Side-chain substitutions in a nanobody directed at a bacterial sulfurtransferase

The target is a sulfurtransferase, or possibly one domain of it, from an unclassified member of the Enterobacteriaceae.

Target sequence: MYNKKSQNFFWNKKLAEKIALKEGIILTLDHWEIIYLLRMLYKKFNTIPNVRMLILSLKKKHGNLKGNSTHIFNLFPKGPIQQASKIAGLPKSNICL

Starting nanobody: QVQLVESGGGLVQAGGSLRLSCAASGYNVDDAPAGWFRQAPGKEREGVAAMSKYRGDTLYADSVKGRFTISRDKGKNTVYLQMDSLKPEDTATYYCAAVVKDPNGLYITHWGQGTQVTVSS

The site on the target comprises the helical residues Glu17, Lys18, Leu21, Lys22, Leu29, Asp30, His71 and Leu75, together with loop residues from Gly24 to Thr28 and at Leu65, Lys66 and Lys78. Numbering is sequential along each chain and follows no antibody scheme. All structures and effects on binding described here are computed, not measured. Each trial modifies the reference, meaning the best design so far, which is initially the starting nanobody.

Trial 1. Tyr107→Trp alters a CDR3 residue that rests against target Thr28 and Asp30 and forms a backbone hydrogen bond to Asn74. The predicted effect on target engagement is negligible, and the reference stands. Tryptophan covers Thr28 and Asp30 without the hydrogen bond, so either ring seems to serve here.

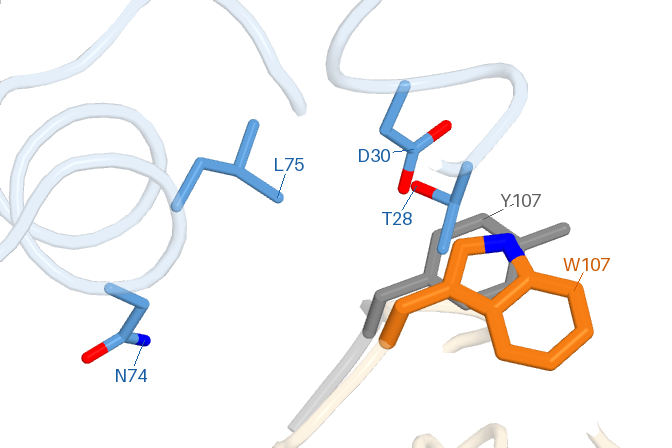
Tyr107→Trp near target Thr28, Asp30, Asn74 and Leu75, with the old side chain gray, the new one orange and target residues blue. The close-ups each come from a single predicted structure, whose polar contacts are dashed; the text counts only contacts that most of the models share.

Trial 2. Ser52→Thr changes a CDR2 residue with no persistent target contact. Set against the reference, the variant is a stronger predicted binder, and it becomes the new reference. Threonine only grazes target Glu17, which hardly explains the gain; its branched side chain may help steady the loop.

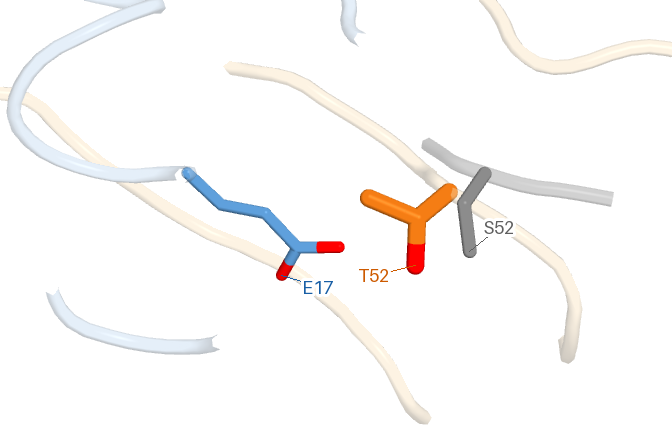
Ser52→Thr beside target Glu17.

Trial 3. Gly35→Asn in CDR1 is paired with Tyr107→Phe. The glycine brushes target Ile26, while the tyrosine now lies against Thr28, Leu29 and Asp30, with a backbone hydrogen bond to Asp30. If the binder takes on both, its engagement is expected to be severely impaired, so neither is kept. No reliable bound arrangement emerges. Crowding at position 35 is plausible, but the two effects cannot be separated.

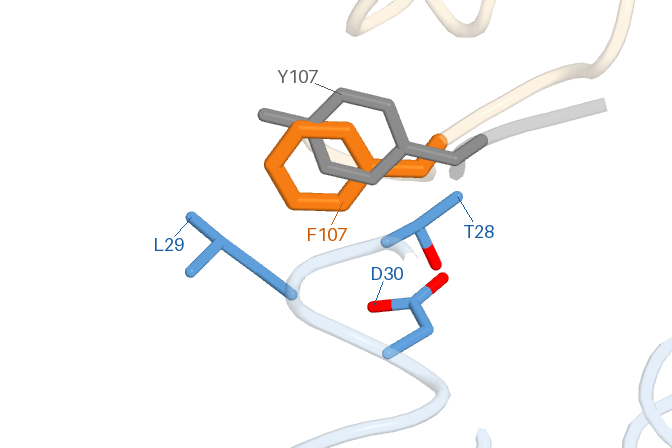
Tyr107→Phe with target Thr28, Leu29 and Asp30.

Trial 4. Pro33→Met replaces a CDR1 residue that, in the reference, only skims target Ile26. Predicted binding moves upward, and the methionine is carried forward. It settles against Ile26, Leu27 and Thr28. A larger hydrophobic side chain probably covers the exposed Ile26 better than the compact proline ring does.

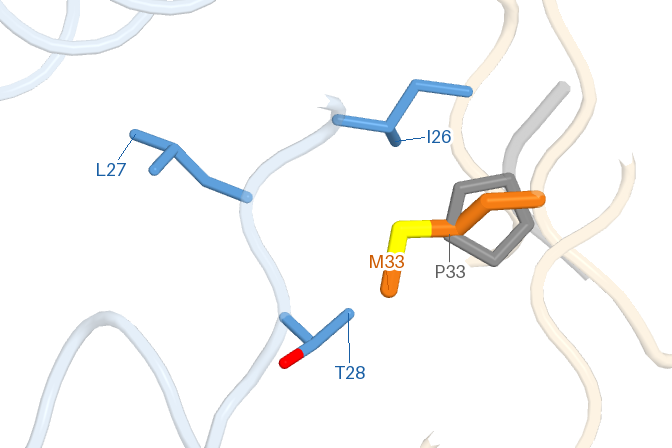
Pro33→Met with target Ile26, Leu27 and Thr28.

Trial 5. Met33→Leu exchanges the side chain spanning target Ile26, Leu27 and Thr28 for a branched one. Modelled engagement is comparable to that of the reference, which retains methionine. Leucine contacts only Ile26, suggesting that the further reach to Leu27 and Thr28 is dispensable.

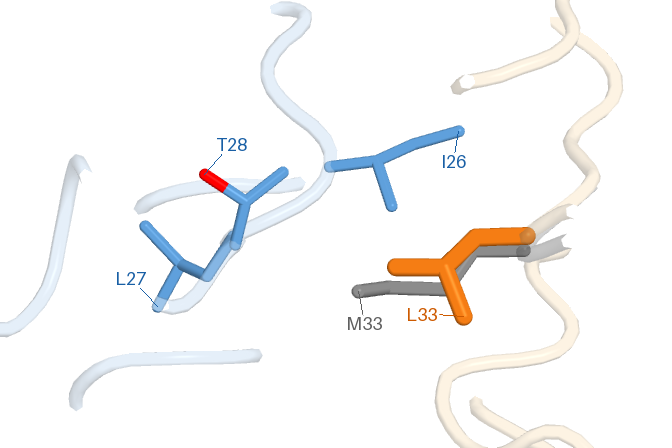
Met33→Leu with target Ile26, Leu27 and Thr28.

Trial 6. Val99→Ala and Tyr107→Trp are made together in CDR3. The valine contacts target Ile26 and Thr28; the tyrosine contacts Thr28 and Leu29 and forms a backbone hydrogen bond to Asp30. The variant is predicted to bind more strongly than the reference, and both substitutions are adopted. Alanine all but withdraws from Ile26 and Thr28, while tryptophan lies on Thr28 and Asp30 and keeps the hydrogen bond. The smaller residue may make room for the larger ring. Tryptophan alone was neutral in an earlier background and alanine is untested alone, so neither can be given the credit.

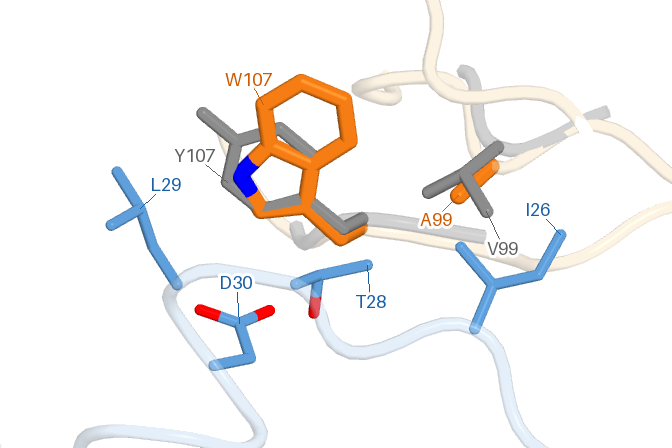
Val99→Ala and Tyr107→Trp with target Ile26, Thr28, Leu29 and Asp30.

Trial 7. Leu106→Tyr changes a CDR3 residue seated against target Leu65 and Lys66. With this substitution, engagement is expected to be greatly impaired, and leucine stays. Tyrosine keeps both contacts, reaches His71 and hydrogen-bonds to the backbone of Leu65. However, binder Leu59 loses target Leu21, and binder Asn104 loses target Leu65. The ring probably gains its local contacts by shifting the nanobody out of a better overall fit.

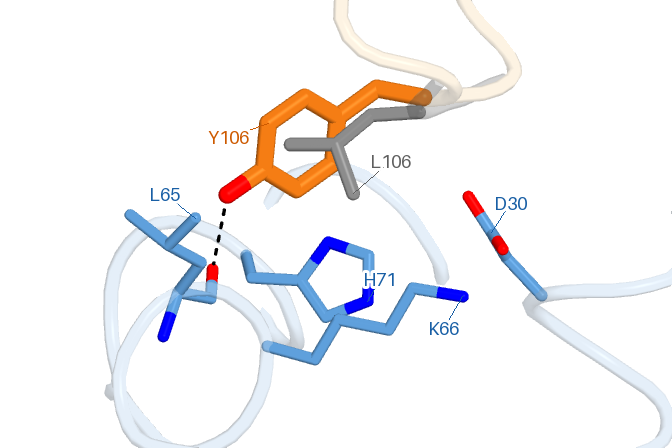
Leu106→Tyr with target Asp30, Leu65, Lys66 and His71.

Trial 8. Gly35→Lys introduces a long, charged side chain where the binder lightly touches target Ile26. Computed binding falls steeply, and the substitution is discarded. The complex can no longer be modelled with confidence. There is probably little room here, and burying a charge beside the hydrophobic Ile26 would add to the cost.

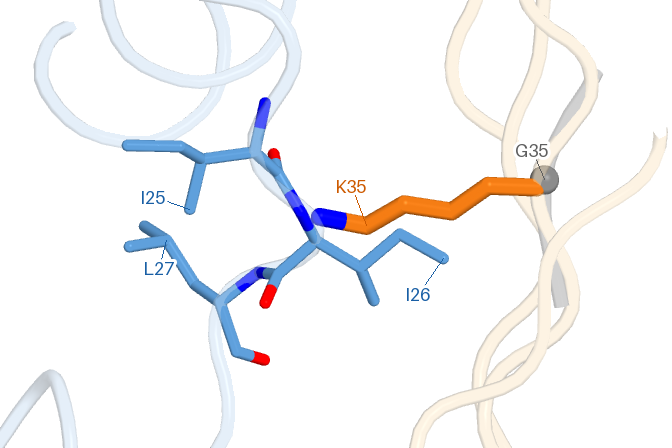
Gly35→Lys laid onto the earlier design's pose, with target Ile25, Ile26 and Leu27.

Trial 9. Asp30→Ser in the binder's CDR1 accompanies Asn104→Arg in CDR3. The aspartate has no lasting target contact, and the asparagine leans on target Leu65. Predicted engagement is similar to that of the reference, which is unchanged. Serine also stays clear of the target, and arginine maintains the Leu65 contact, perhaps through the aliphatic part of its side chain.

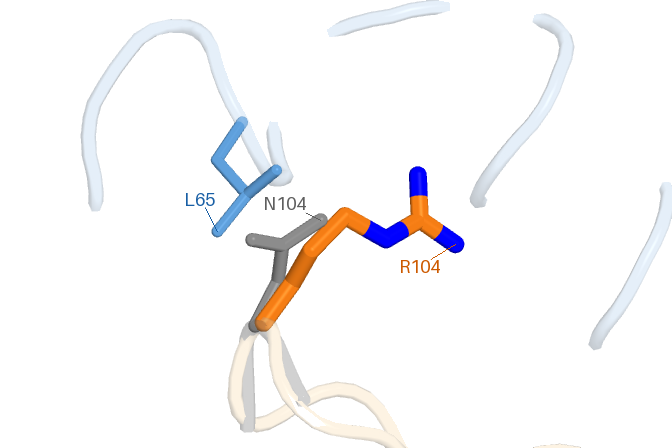
Asn104→Arg beside target Leu65.

Trial 10. Leu106→Ala shortens the side chain that meets target Leu65 and Lys66. The variant is a much weaker predicted binder than the reference and is set aside. Alanine loses both contacts and merely brushes target Asp30. Binder Asn104 also leaves Leu65, and a contact gained between framework Phe37 and target Leu21 does not compensate. Leucine's hydrophobic bulk appears to anchor this part of CDR3.

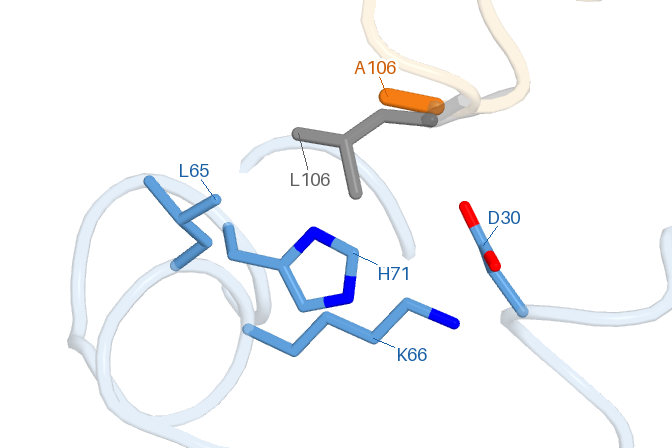
Leu106→Ala with target Asp30, Leu65, Lys66 and His71.

Trial 11. Asp30→Ser is combined with Gly56→Asp in CDR2; neither original binder residue contacts the target consistently. Engagement is expected to be preserved, and the reference stands. The new residues also make no stable contact, which probably explains why moving a negative charge between these loops matters so little.

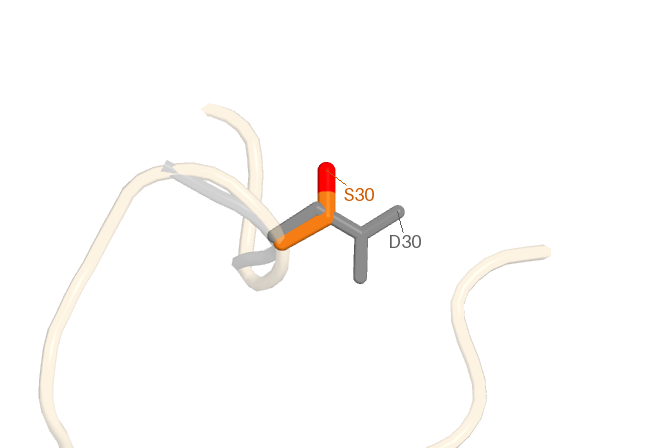
Binder Asp30→Ser, with no target residue close enough to be drawn.

Trial 12. Asn104→Trp and Leu106→Lys alter two residues that both contact target Leu65, the leucine also meeting Lys66. Modelled binding moves downward, and neither is retained. Tryptophan scarcely reaches Leu65, while lysine lies against Leu65 and His71 and loses Lys66. Repulsion between the two lysines may contribute, although the tryptophan could share the blame.

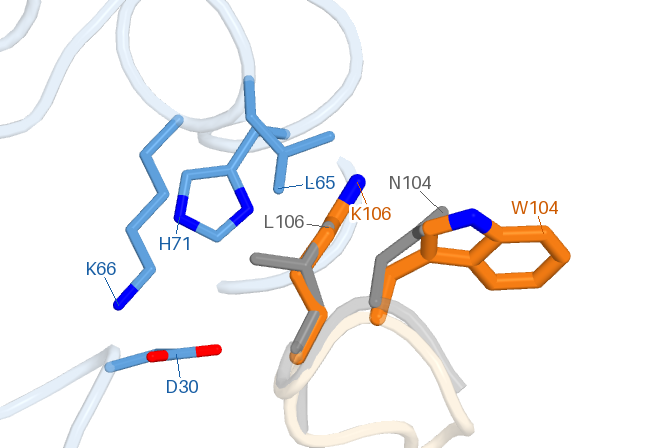
Asn104→Trp and Leu106→Lys with target Asp30, Leu65, Lys66 and His71.

Trial 13. Asn104→Arg is made alone, at the residue resting on target Leu65. Its predicted effect on engagement is minimal, so asparagine remains. Arginine again holds the contact, which apparently does not depend on an amide or on a neutral side chain.

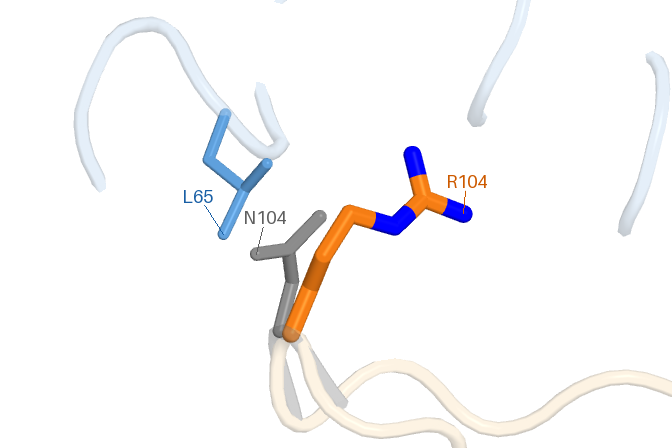
Asn104→Arg next to target Leu65.

Trial 14. Gly35→Tyr and Leu106→Pro replace the glycine bordering target Ile26 and the leucine against Leu65 and Lys66. Set against the reference, the variant is predicted to bind far more weakly, and it is dropped. It has no dependable placement on the target. The aromatic ring may crowd position 35 and proline may distort CDR3; either could be enough.

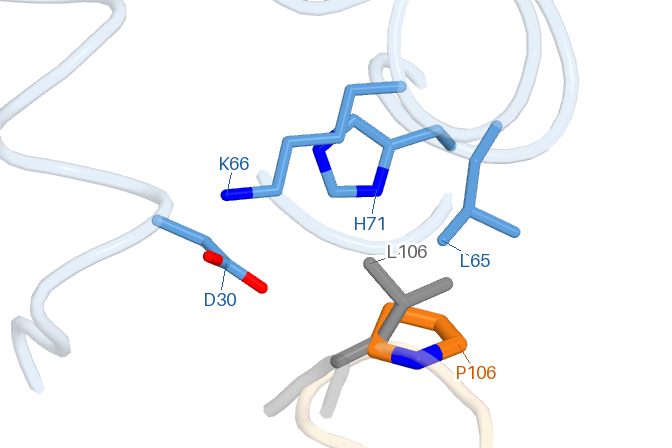
Leu106→Pro laid onto the earlier design's pose, with target Asp30, Leu65, Lys66 and His71.

Trial 15. Thr52→Asn is paired with Leu106→Tyr. The threonine lightly touches target Glu17 and Leu27, and the leucine contacts Leu65 and Lys66. With both substitutions, engagement is expected to be severely impaired, and the reference is kept. Asparagine makes no steady contact. Tyrosine meets Leu65 and His71 and again bonds to the Leu65 backbone, while binder Asn104 loses its hold on Leu65. Because tyrosine alone causes a large predicted loss, little can be inferred about position 52.

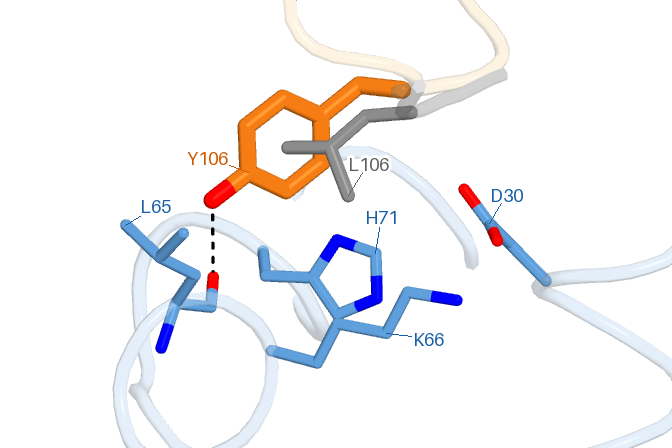
Leu106→Tyr near target Asp30, Leu65, Lys66 and His71.

Trial 16. Leu59→Trp enlarges a CDR2 residue lying against target Glu17, Lys18 and Leu21. Computed binding declines, so leucine is retained. Tryptophan contacts Lys14 and Glu17 but gives up Lys18 and Leu21, and binder Asn104 parts from target Leu65. The ring seems too large for leucine's place on the helix, and it trades a hydrophobic partner for a more polar surface.

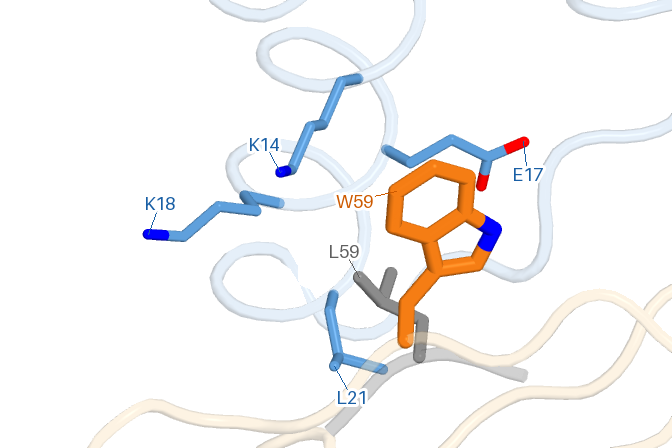
Leu59→Trp with target Lys14, Glu17, Lys18 and Leu21.

Trial 17. Asp30→Ser is made alone, at a binder position with no regular target contact. Predicted engagement is on a par with that of the reference, which keeps its aspartate. Serine likewise stays off the target, consistent with a position outside the interface.

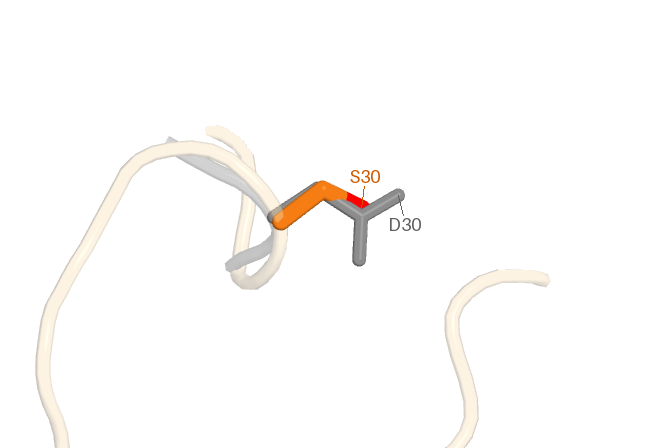
Binder Asp30→Ser, which has no target residue within drawing range.

Trial 18. Leu106→Met places an unbranched hydrophobic residue where leucine meets target Leu65 and Lys66. The variant is a weaker predicted binder than the reference and is not adopted. Methionine keeps both contacts and extends to His71, but binder Asn104 again loses Leu65. Hydrophobicity alone therefore seems insufficient, and leucine's shorter, branched shape probably seats the loop better.

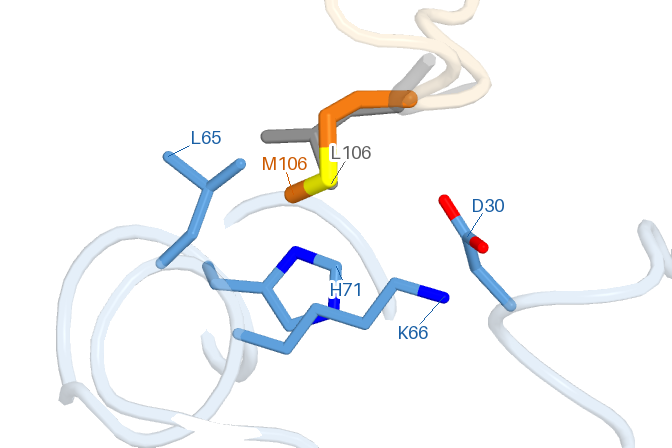
Leu106→Met with target Asp30, Leu65, Lys66 and His71.

Trial 19. Gly56→Asp is made alone, at a CDR2 position without sustained target contact. Engagement is expected to be preserved, and the reference is unchanged. Aspartate finds no partner on the target, and a contact gained between binder Phe37 and target Leu21 brings no evident benefit.

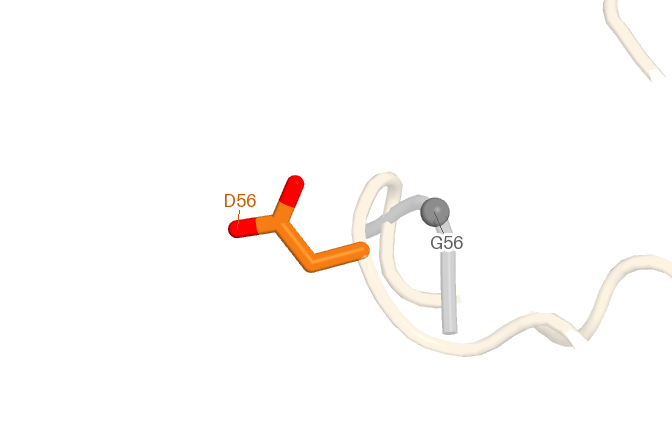
Gly56→Asp, with no target residue near enough to be drawn.

The best design overall is the reference established in trial 6, carrying Pro33→Met, Ser52→Thr, Val99→Ala and Tyr107→Trp. Its interface is modelled with confidence, and it is predicted to bind far better than the starting nanobody.

Final sequence: QVQLVESGGGLVQAGGSLRLSCAASGYNVDDAMAGWFRQAPGKEREGVAAMTKYRGDTLYADSVKGRFTISRDKGKNTVYLQMDSLKPEDTATYYCAAAVKDPNGLWITHWGQGTQVTVSS

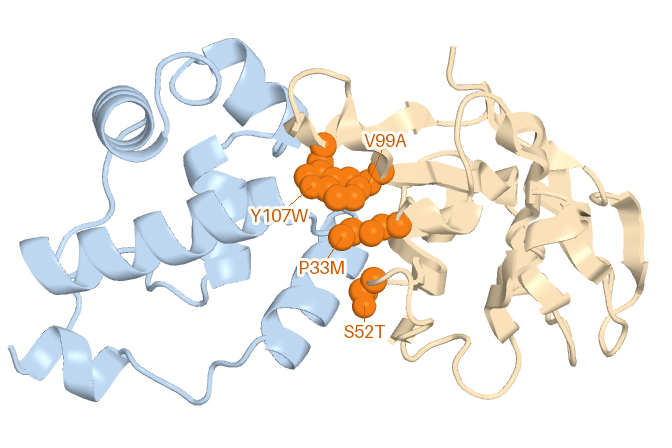
The whole final complex, with the target pale blue, the binder pale orange and the side chains that differ from the start shown as orange spheres.

The predictions favor a binder that covers the target's exposed hydrophobic residues with closely fitted side chains. Target Ile26 suits methionine or leucine at binder position 33. Leucine at 59 fits the helix around target Leu21, and leucine at 106 outperforms every tested alternative against target Leu65 and Lys66. Target Thr28 and Asp30 accept an aromatic residue at 107, best as tryptophan combined with alanine at 99. Threonine is preferred to serine at 52, although its contacts do not show why.

The framework also contributes in the final model, though none of these positions is varied. Phe37 lies against target Gly24 and Ile26, Gly47 forms a backbone hydrogen bond with target Leu21, and the acidic Glu44 and Asp62 form salt bridges with target Lys78 and Lys18, respectively.

Binder positions 30 and 56 tolerate the substitutions tried, and 104 accepts asparagine or arginine against target Leu65. The predictions argue against a bulky ring at 59, against shortening or enlarging Leu106, and against replacing Gly35, although only lysine is tested there alone. Additional local contacts, such as those to target His71, are not favored when they come at the expense of packing elsewhere.